# Reading an antibody interface on a cupin protein

The starting design is an antibody Fv set against a surface of strands and loops on its target, an (S)-ureidoglycine aminohydrolase cupin domain-containing protein from Rhizobiaceae. All structures and changes in binding described here come from computation, not experiment.

Target sequence: MSLLIKFDQSKLGTPVTRKCDPEKLVEGDPTYSTWAFEDARNGEVITGIWEATPGSNHSIKGEKFEFCHLLEGVIELTEQGQEPRIFRKGDSFMMKPGYVGIWKTIETVRKIYVIVG

Starting design: VH: EVQLQESGPSLVKPSQTLSLTCSVTGDSVTSDSWSWIRKFPGNKLEYMGYIFFPGWTLYHPSLKSRISITRDTSKNQYYLQLNSVTTEDTATYYCARVKDYYWGQGTSVTVSS VL: DIVLTQSPATLSVTPGDSVSLSCRASQSVYSFLHWYQQKSHESPRLLIKYASTLASGIPSRFSGSGSGTDFTLSINSVETEDFGMYFCQQNAFSPATFGGGTKLEIK

Predicted structure:
Amino acid sequence: MSLLIKFDQSKLGTPVTRKCDPEKLVEGDPTYSTWAFEDARNGEVITGIWEATPGSNHSIKGEKFEFCHLLEGVIELTEQGQEPRIFRKGDSFMMKPGYVGIWKTIETVRKIYVIVG
Amino acid sequence: EVQLQESGPSLVKPSQTLSLTCSVTGDSVTSDSWSWIRKFPGNKLEYMGYIFFPGWTLYHPSLKSRISITRDTSKNQYYLQLNSVTTEDTATYYCARVKDYYWGQGTSVTVSS
Amino acid sequence: DIVLTQSPATLSVTPGDSVSLSCRASQSVYSFLHWYQQKSHESPRLLIKYASTLASGIPSRFSGSGSGTDFTLSINSVETEDFGMYFCQQNAFSPATFGGGTKLEIK
Repeated sequence: MSLLIKFDQSKLGTPVTRKCDPEKLVEGDPTYSTWAFEDARNGEVITGIWEATPGSNHSIKGEKFEFCHLLEGVIELTEQGQEPRIFRKGDSFMMKPGYVGIWKTIETVRKIYVIVG
Repeated sequence: EVQLQESGPSLVKPSQTLSLTCSVTGDSVTSDSWSWIRKFPGNKLEYMGYIFFPGWTLYHPSLKSRISITRDTSKNQYYLQLNSVTTEDTATYYCARVKDYYWGQGTSVTVSS
Repeated sequence: DIVLTQSPATLSVTPGDSVSLSCRASQSVYSFLHWYQQKSHESPRLLIKYASTLASGIPSRFSGSGSGTDFTLSINSVETEDFGMYFCQQNAFSPATFGGGTKLEIK
């Protein structure tokens, strides 16, 4: 069994699909799709591919850290108290523990994510 | 059925603070995003900012040094405070619910000596 | 800020005419473009959301089209209650902005 795992978009199976929790919804009617990859450290590290259709939601990390790399799409992220920032295909960013903001999907976004915590 | 009602002074002197109230019925001010929009003479519209869960605000960049949007959940109201007004702040002020783009009736405010 | 340019500034028509109103954005707003109607002494009313989705309770004679930078509101067979101001609005990127409006008036 290999310990080297490729995030291969060409071999994705059926995602887990969800709607935005009403309490977290800001605008629109986004649909979220998750392709969970293997976890590490007994679930402390979670990885996968995630997709969202247009719409806006609250993003609250609490104790978690999240790294994101955008594979497709356009988003605007607004951290509380900060100016809005735009991210596009090829951009990478992280949301540290305590992050509170709005995730606006402007064009259907796909990301690789790593969540710790 | 949601209803939004703006209230406040119709006349404010330059350099004073404009304070407006939006009273919300038929929905909870805590469950959605709520905005202030103004319409200047000549039909120019400006999105001023909004407040959303859990009490965050986002303001138009040109206003951020003098605008404050707050809420009182016990009264089911949210508020606009605009400091240091000038005659260029003369407008009709609307409150609006973001998710369905529903606007209140509007309240006319004149800034004049 | 994204500038929305509406044209024409004024349209004079006879009831029964079909019309098209234009909204052009200074950069792509994708599908985040909405249309409002405002009649005299009334608050703005949403007509079309996300470029082409008819808002609840709006007559089917209204339709919207376009994406990116070029958007059109169409009114098939204008009725007397349709006269008033029409505004486009984008909220793809902050701050949200409005067009300058098109006045639809009786000829």

Heavy-chain residues carry the prefix H:, light-chain residues L:, and target residues none. Numbering is sequential along each chain.

In CDR-H2, H:Phe52 and H:Phe53 lie against His58, and H:Trp56 covers Gln80, Val100, Gly101 and Ile102. The framework residue H:Lys64 forms a salt bridge with Glu83. On the light-chain side, L:Tyr30, L:Phe32 and L:Phe93 gather around Ile106, and L:Ser94 hydrogen-bonds to Glu76. Glu27 takes hydrogen bonds from H:Tyr101, L:Tyr50 and L:Asn91.

Each round alters the incumbent, the best design so far, and is compared with it.

## Round 1

What happens with H:Trp56His + H:Lys99Val, in CDR-H2 and CDR-H3?

The pair scores far below the incumbent and is dropped. No reliable pose emerges. H:Trp56 had spread over the patch from Gln80 to Ile102, while H:Lys99 only grazed Val26. A smaller, more polar histidine would plausibly cover that patch poorly, but the two substitutions cannot be judged separately.

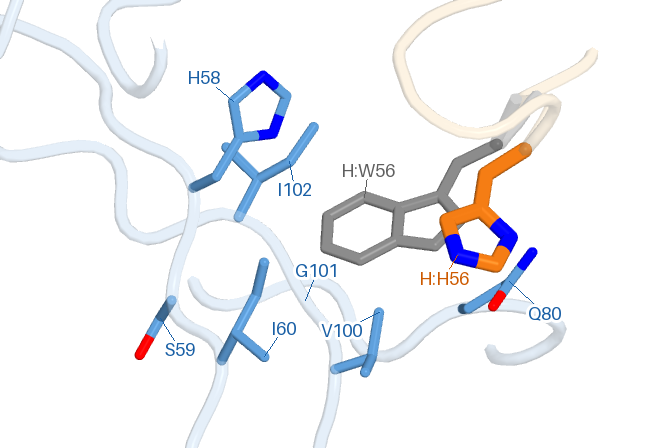
H:Trp56His, with the variant laid onto the earlier pose near His58, Gln80, Val100 and Ile102; the old side chain is gray, the new one orange and the target's residues blue. Dashes in these pictures mark polar contacts in a single prediction; the text goes by what most predictions agree on, which may be fewer bonds.

## Round 2

How does H:Pro54Met fare in CDR-H2?

It scores above the incumbent and takes its place. The proline had no lasting contact with the target, whereas methionine reaches His58 and Ile60. Its neighbour H:Phe53 also picks up Glu23 and Lys24. The long, flexible side chain probably helps by covering unused nonpolar surface, and removing proline may let the loop settle differently.

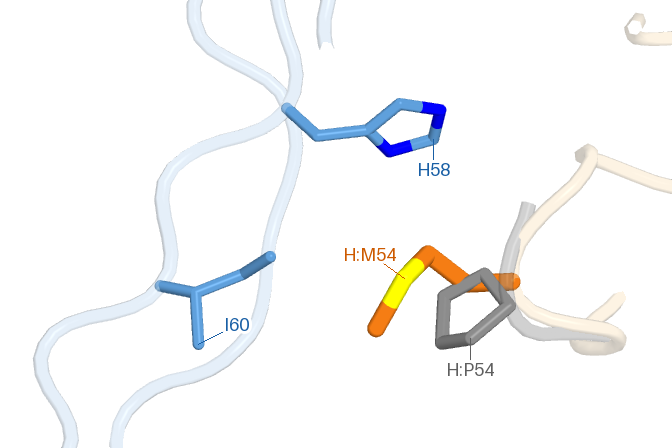
H:Pro54Met beside His58 and Ile60.

## Round 3

What follows from L:Phe32Trp in CDR-L1?

This variant falls far below the incumbent, which stands. The phenylalanine rested against Pro54 and Ile106, but with tryptophan the complex has no dependable placement. The likely difficulty is fitting a larger, rigid double ring into that space.

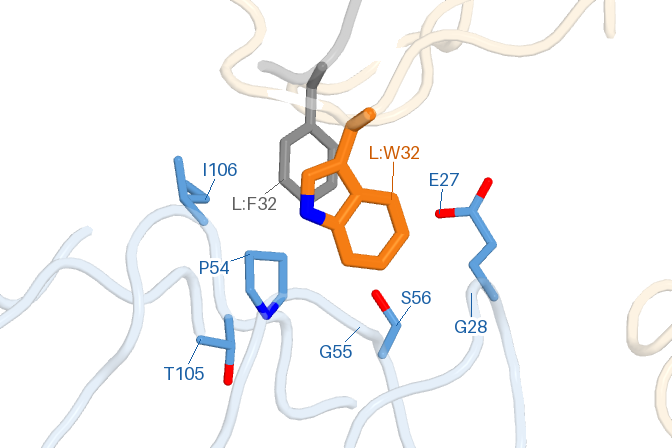
L:Phe32Trp with nearby target residues, including Glu27, Pro54 and Ile106.

## Round 4

Where does H:Trp56Ser + L:Ala92Asp, in CDR-H2 and CDR-L3, leave the design?

It lands far below the incumbent and is discarded. The binding mode becomes uncertain. Serine has little with which to replace tryptophan's coverage of Thr78, Gln80, Gly101 and Ile102. Aspartate adds bulk and charge where alanine just brushed Lys104 and Ile106. Either change, or both, could be responsible.

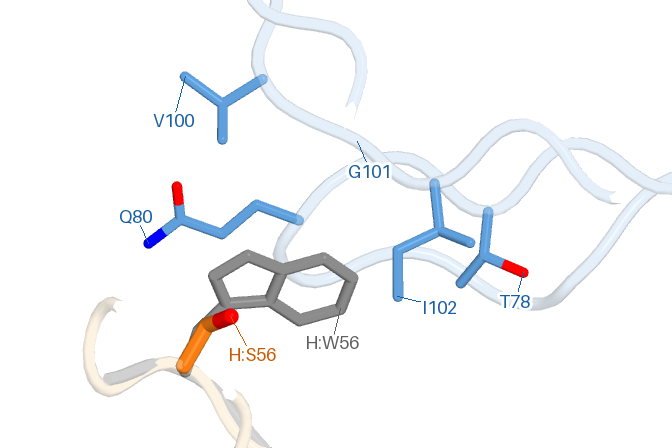
H:Trp56Ser, with the variant laid onto the earlier pose near Thr78, Gln80, Val100, Gly101 and Ile102.

## Round 5

What is the effect of L:Tyr30Phe in CDR-L1?

The design scores far below the incumbent, so tyrosine stays. Phenylalanine still lies against Val74, Ile106 and Glu107, but it lacks the hydroxyl that hydrogen-bonded to Arg88. With the packing preserved, that bond is the likeliest reason for the large predicted loss.

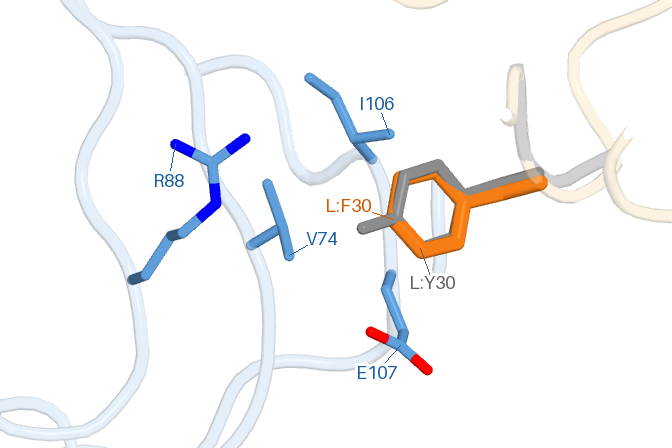
L:Tyr30Phe among Val74, Arg88, Ile106 and Glu107.

## Round 6

How does L:Phe32Met in CDR-L1 compare?

Methionine scores above the incumbent and is carried forward. It keeps the contact with Ile106 and exchanges Pro54 for Lys104. The gain comes even though H:Phe53 leaves Lys24 and L:Asn91 loses its hydrogen bond to Glu27. Taken with the tryptophan result, this suggests a confined site where a slimmer nonpolar side chain fits more easily than a ring.

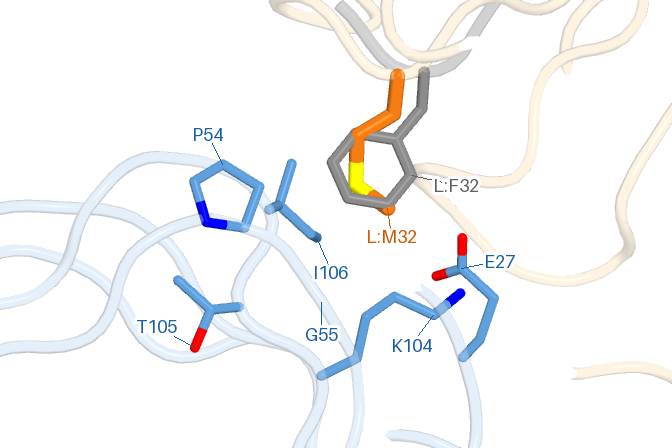
L:Phe32Met near Pro54, Lys104 and Ile106.

## Round 7

What does H:Tyr101Arg do in CDR-H3?

It puts the design far below the incumbent and is not kept. Tyrosine both lay against Glu27 and hydrogen-bonded to it. Arginine might seem a natural partner for that acid, yet the antibody adopts a different pose, with the arginine forming a salt bridge to Glu63. The new charge pair apparently does not make up for leaving the original arrangement.

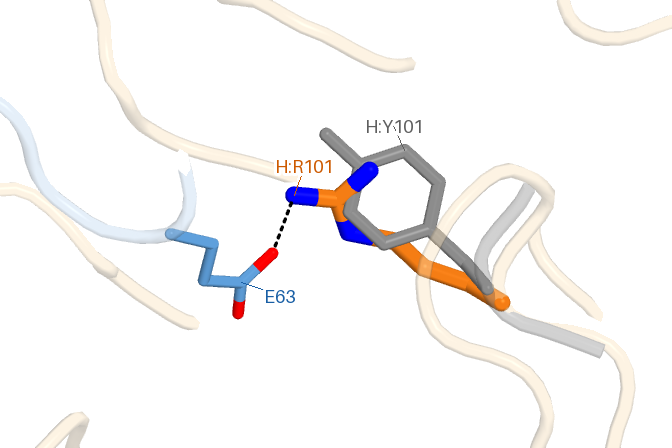
H:Tyr101Arg and Glu63, with the old binder laid onto the new pose.

## Round 8

What comes of H:Phe52Asp in CDR-H2?

The result is far below the incumbent, and phenylalanine remains. Its ring sat against His58 and Ile102, while the aspartate variant finds no convincing pose. Losing the ring presumably leaves that surface uncovered, and burying a carboxylate beside isoleucine would add a further cost.

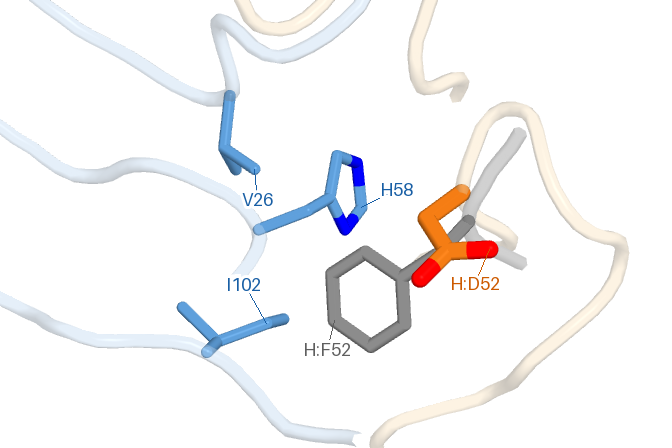
H:Phe52Asp near Val26, His58 and Ile102.

## Round 9

How does the design respond to L:Ala92Trp in CDR-L3?

It scores far below the incumbent, and the substitution is set aside. Alanine made only glancing contact with Glu76, Lys104 and Ile106, and with tryptophan no pose can be trusted. Light contact need not mean spare room: the loop may lie too close to the target to accept a larger group.

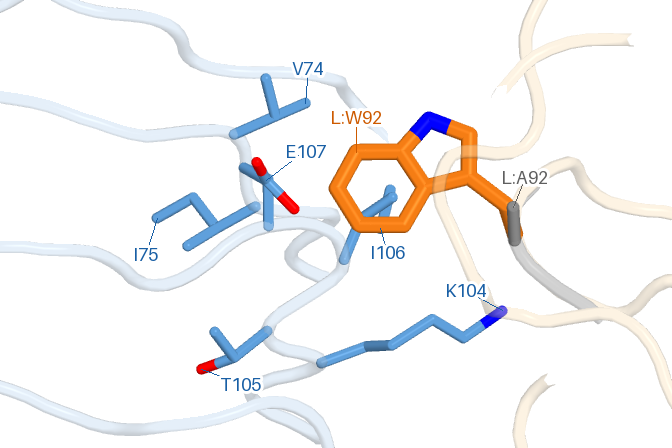
L:Ala92Trp, with the variant laid onto the earlier pose near Val74, Lys104 and Ile106.

## Round 10

What happens with H:Phe53Met + H:Tyr101Phe, in CDR-H2 and CDR-H3?

Together they score above the incumbent, and both are adopted. H:Met53 keeps His58 and adds Glu23. H:Phe101 still lies against Glu27, without the tyrosine's hydrogen bond.

Elsewhere, the backbone of H:Lys99 now hydrogen-bonds to the backbone of Val26 and Gly28, L:Asn91 regains its bond to Glu27, and H:Phe52 loses touch with His58. A closer fit of CDR-H3 may explain the gain, though neither substitution can be credited alone. Unlike the hydroxyl of L:Tyr30, this one is dispensable, at least in this combination.

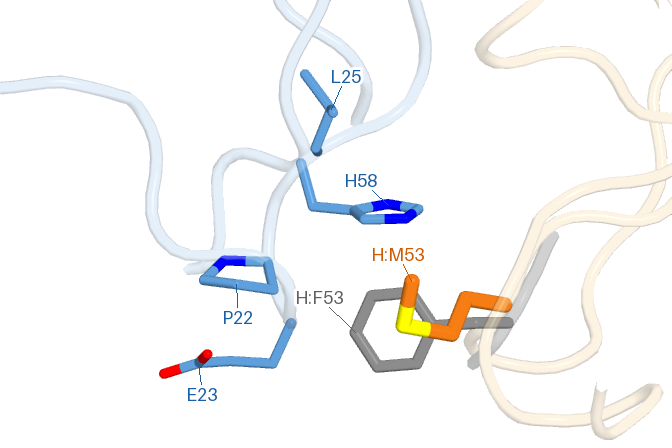
H:Phe53Met near Pro22, Glu23, Leu25 and His58.

## Round 11

Where does L:Ala92Tyr in CDR-L3 rank?

It comes in far below the incumbent, so alanine is retained. The faint contacts with Glu76, Lys104 and Ile106 give way to a complex with no settled pose. As with tryptophan, crowding is the probable cause.

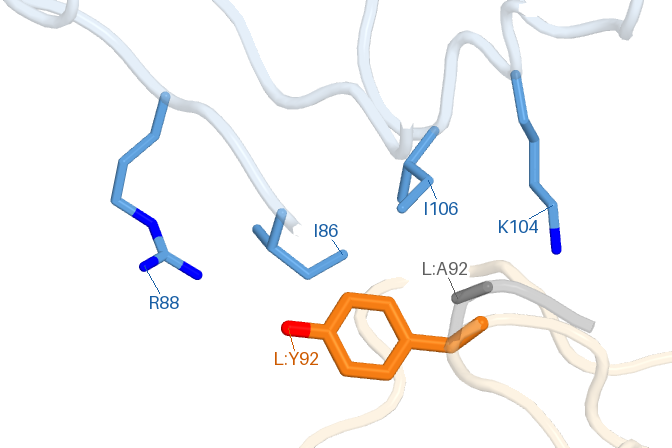
L:Ala92Tyr near Ile86, Arg88, Lys104 and Ile106.

## Round 12

What is the effect of L:Ala92Thr at the same position?

Threonine also scores far below the incumbent and is rejected. It makes firmer contact with Ile106 than alanine did, but L:Phe93 loses Ile106, and L:Ser94 loses both its backbone and side-chain hydrogen bonds to Glu76. Even a small branched side chain seems to displace the loop, in keeping with every larger residue tried here.

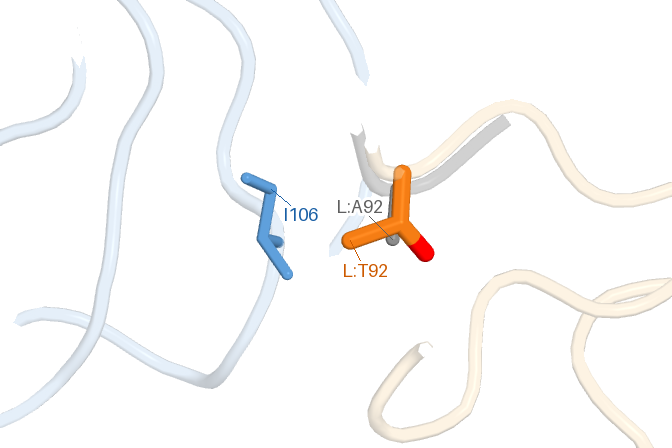
L:Ala92Thr beside Ile106.

## Round 13

How does L:Met32Ile + L:Asn91Gly, in CDR-L1 and CDR-L3, compare?

The pair scores about level with the incumbent, which stays in place. Isoleucine keeps Ile106 and touches Pro54 instead of Lys104. Glycine gives up the hydrogen bond to Glu27 but preserves the backbone bond to Lys104. The asparagine side chain may matter little, or the two substitutions may offset each other.

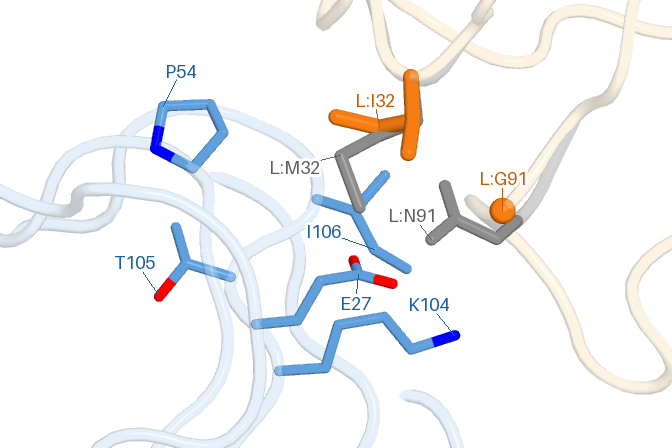
L:Met32Ile + L:Asn91Gly near Glu27, Pro54, Lys104 and Ile106.

## Round 14

What follows from H:Phe52Leu in CDR-H2?

Leucine scores far below the incumbent and is not taken up. It keeps Ile102 but swaps Val26 for His58, and H:Met54 gains His58 and Val100. Across the interface, L:Ser94 loses its hydrogen bonds to Glu76 and its contact with Pro84. Since both aspartate and leucine do badly, the size and flat shape of phenylalanine probably help seat the whole Fv.

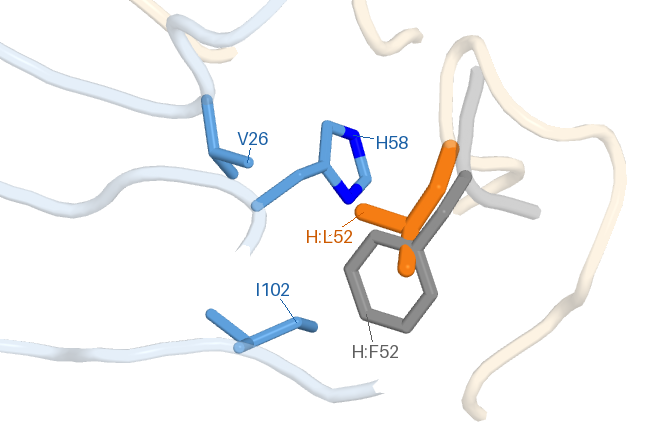
H:Phe52Leu among Val26, His58 and Ile102.

## Round 15

What does H:Ser33His do in CDR-H1?

The variant scores below the incumbent, and serine stays. Where serine only skimmed Val26 and His58, histidine presses against both and hydrogen-bonds to His58 and the backbone of Leu25. However, H:Met53 loses His58, H:Val98 loses Val26, and H:Lys99 loses its backbone bond to Val26. The new contacts appear to be worth less than those they displace.

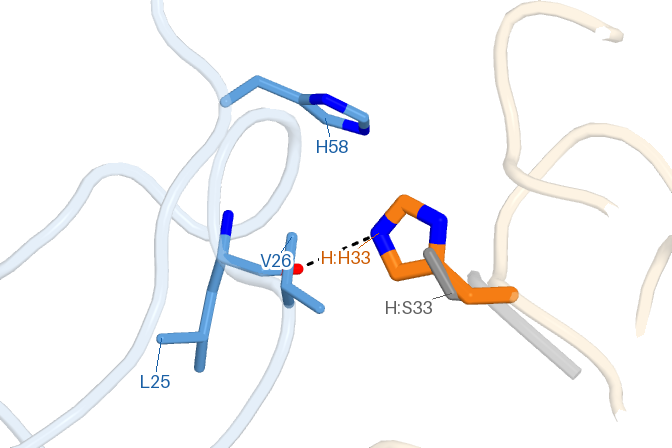
H:Ser33His near Leu25, Val26 and His58.

## The resulting design

The best design is the one from round 10, carrying H:Phe53Met + H:Pro54Met + H:Tyr101Phe + L:Phe32Met. It scores far above the start, and its interface is predicted with confidence.

Final design: VH: EVQLQESGPSLVKPSQTLSLTCSVTGDSVTSDSWSWIRKFPGNKLEYMGYIFMMGWTLYHPSLKSRISITRDTSKNQYYLQLNSVTTEDTATYYCARVKDFYWGQGTSVTVSS VL: DIVLTQSPATLSVTPGDSVSLSCRASQSVYSMLHWYQQKSHESPRLLIKYASTLASGIPSRFSGSGSGTDFTLSINSVETEDFGMYFCQQNAFSPATFGGGTKLEIK

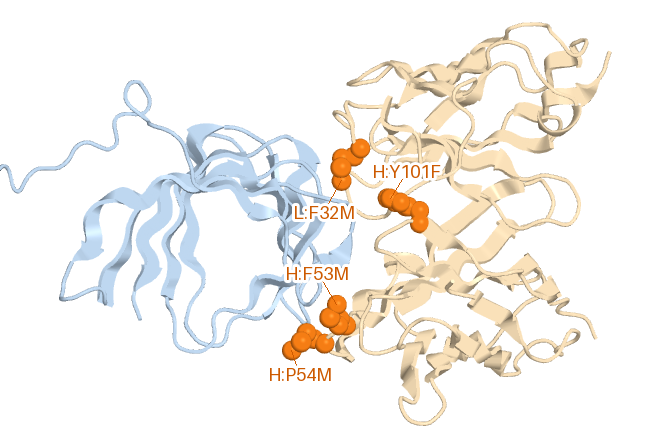
The whole final complex, with the target pale blue, the binder pale orange and the side chains that differ from the start as orange spheres.

## What this target wants from a binder

On the heavy chain, the predictions favor H:Phe52 against Val26 and Ile102, with flexible methionine at H:54 reaching Ile60. They support H:Met53 and H:Phe101 as a pair, accompanied by backbone bonds from H:Lys99 to Val26 and Gly28. H:Trp56 over the Val100 to Ile102 strand looks worth keeping, although it was only replaced alongside other substitutions.

On the light chain, they favor L:Tyr30 with its hydroxyl on Arg88, a slim nonpolar residue such as methionine at L:32 beside Ile106, and alanine at L:92. The bonds from L:Ser94 to Glu76 also appear important, since their loss accompanies two large drops.

The predictions argue against tryptophan at L:32, larger residues at L:92, aspartate or leucine at H:52, arginine at H:101 and histidine at H:33. Added contacts tend to help modelled binding only when the main anchors stay in place.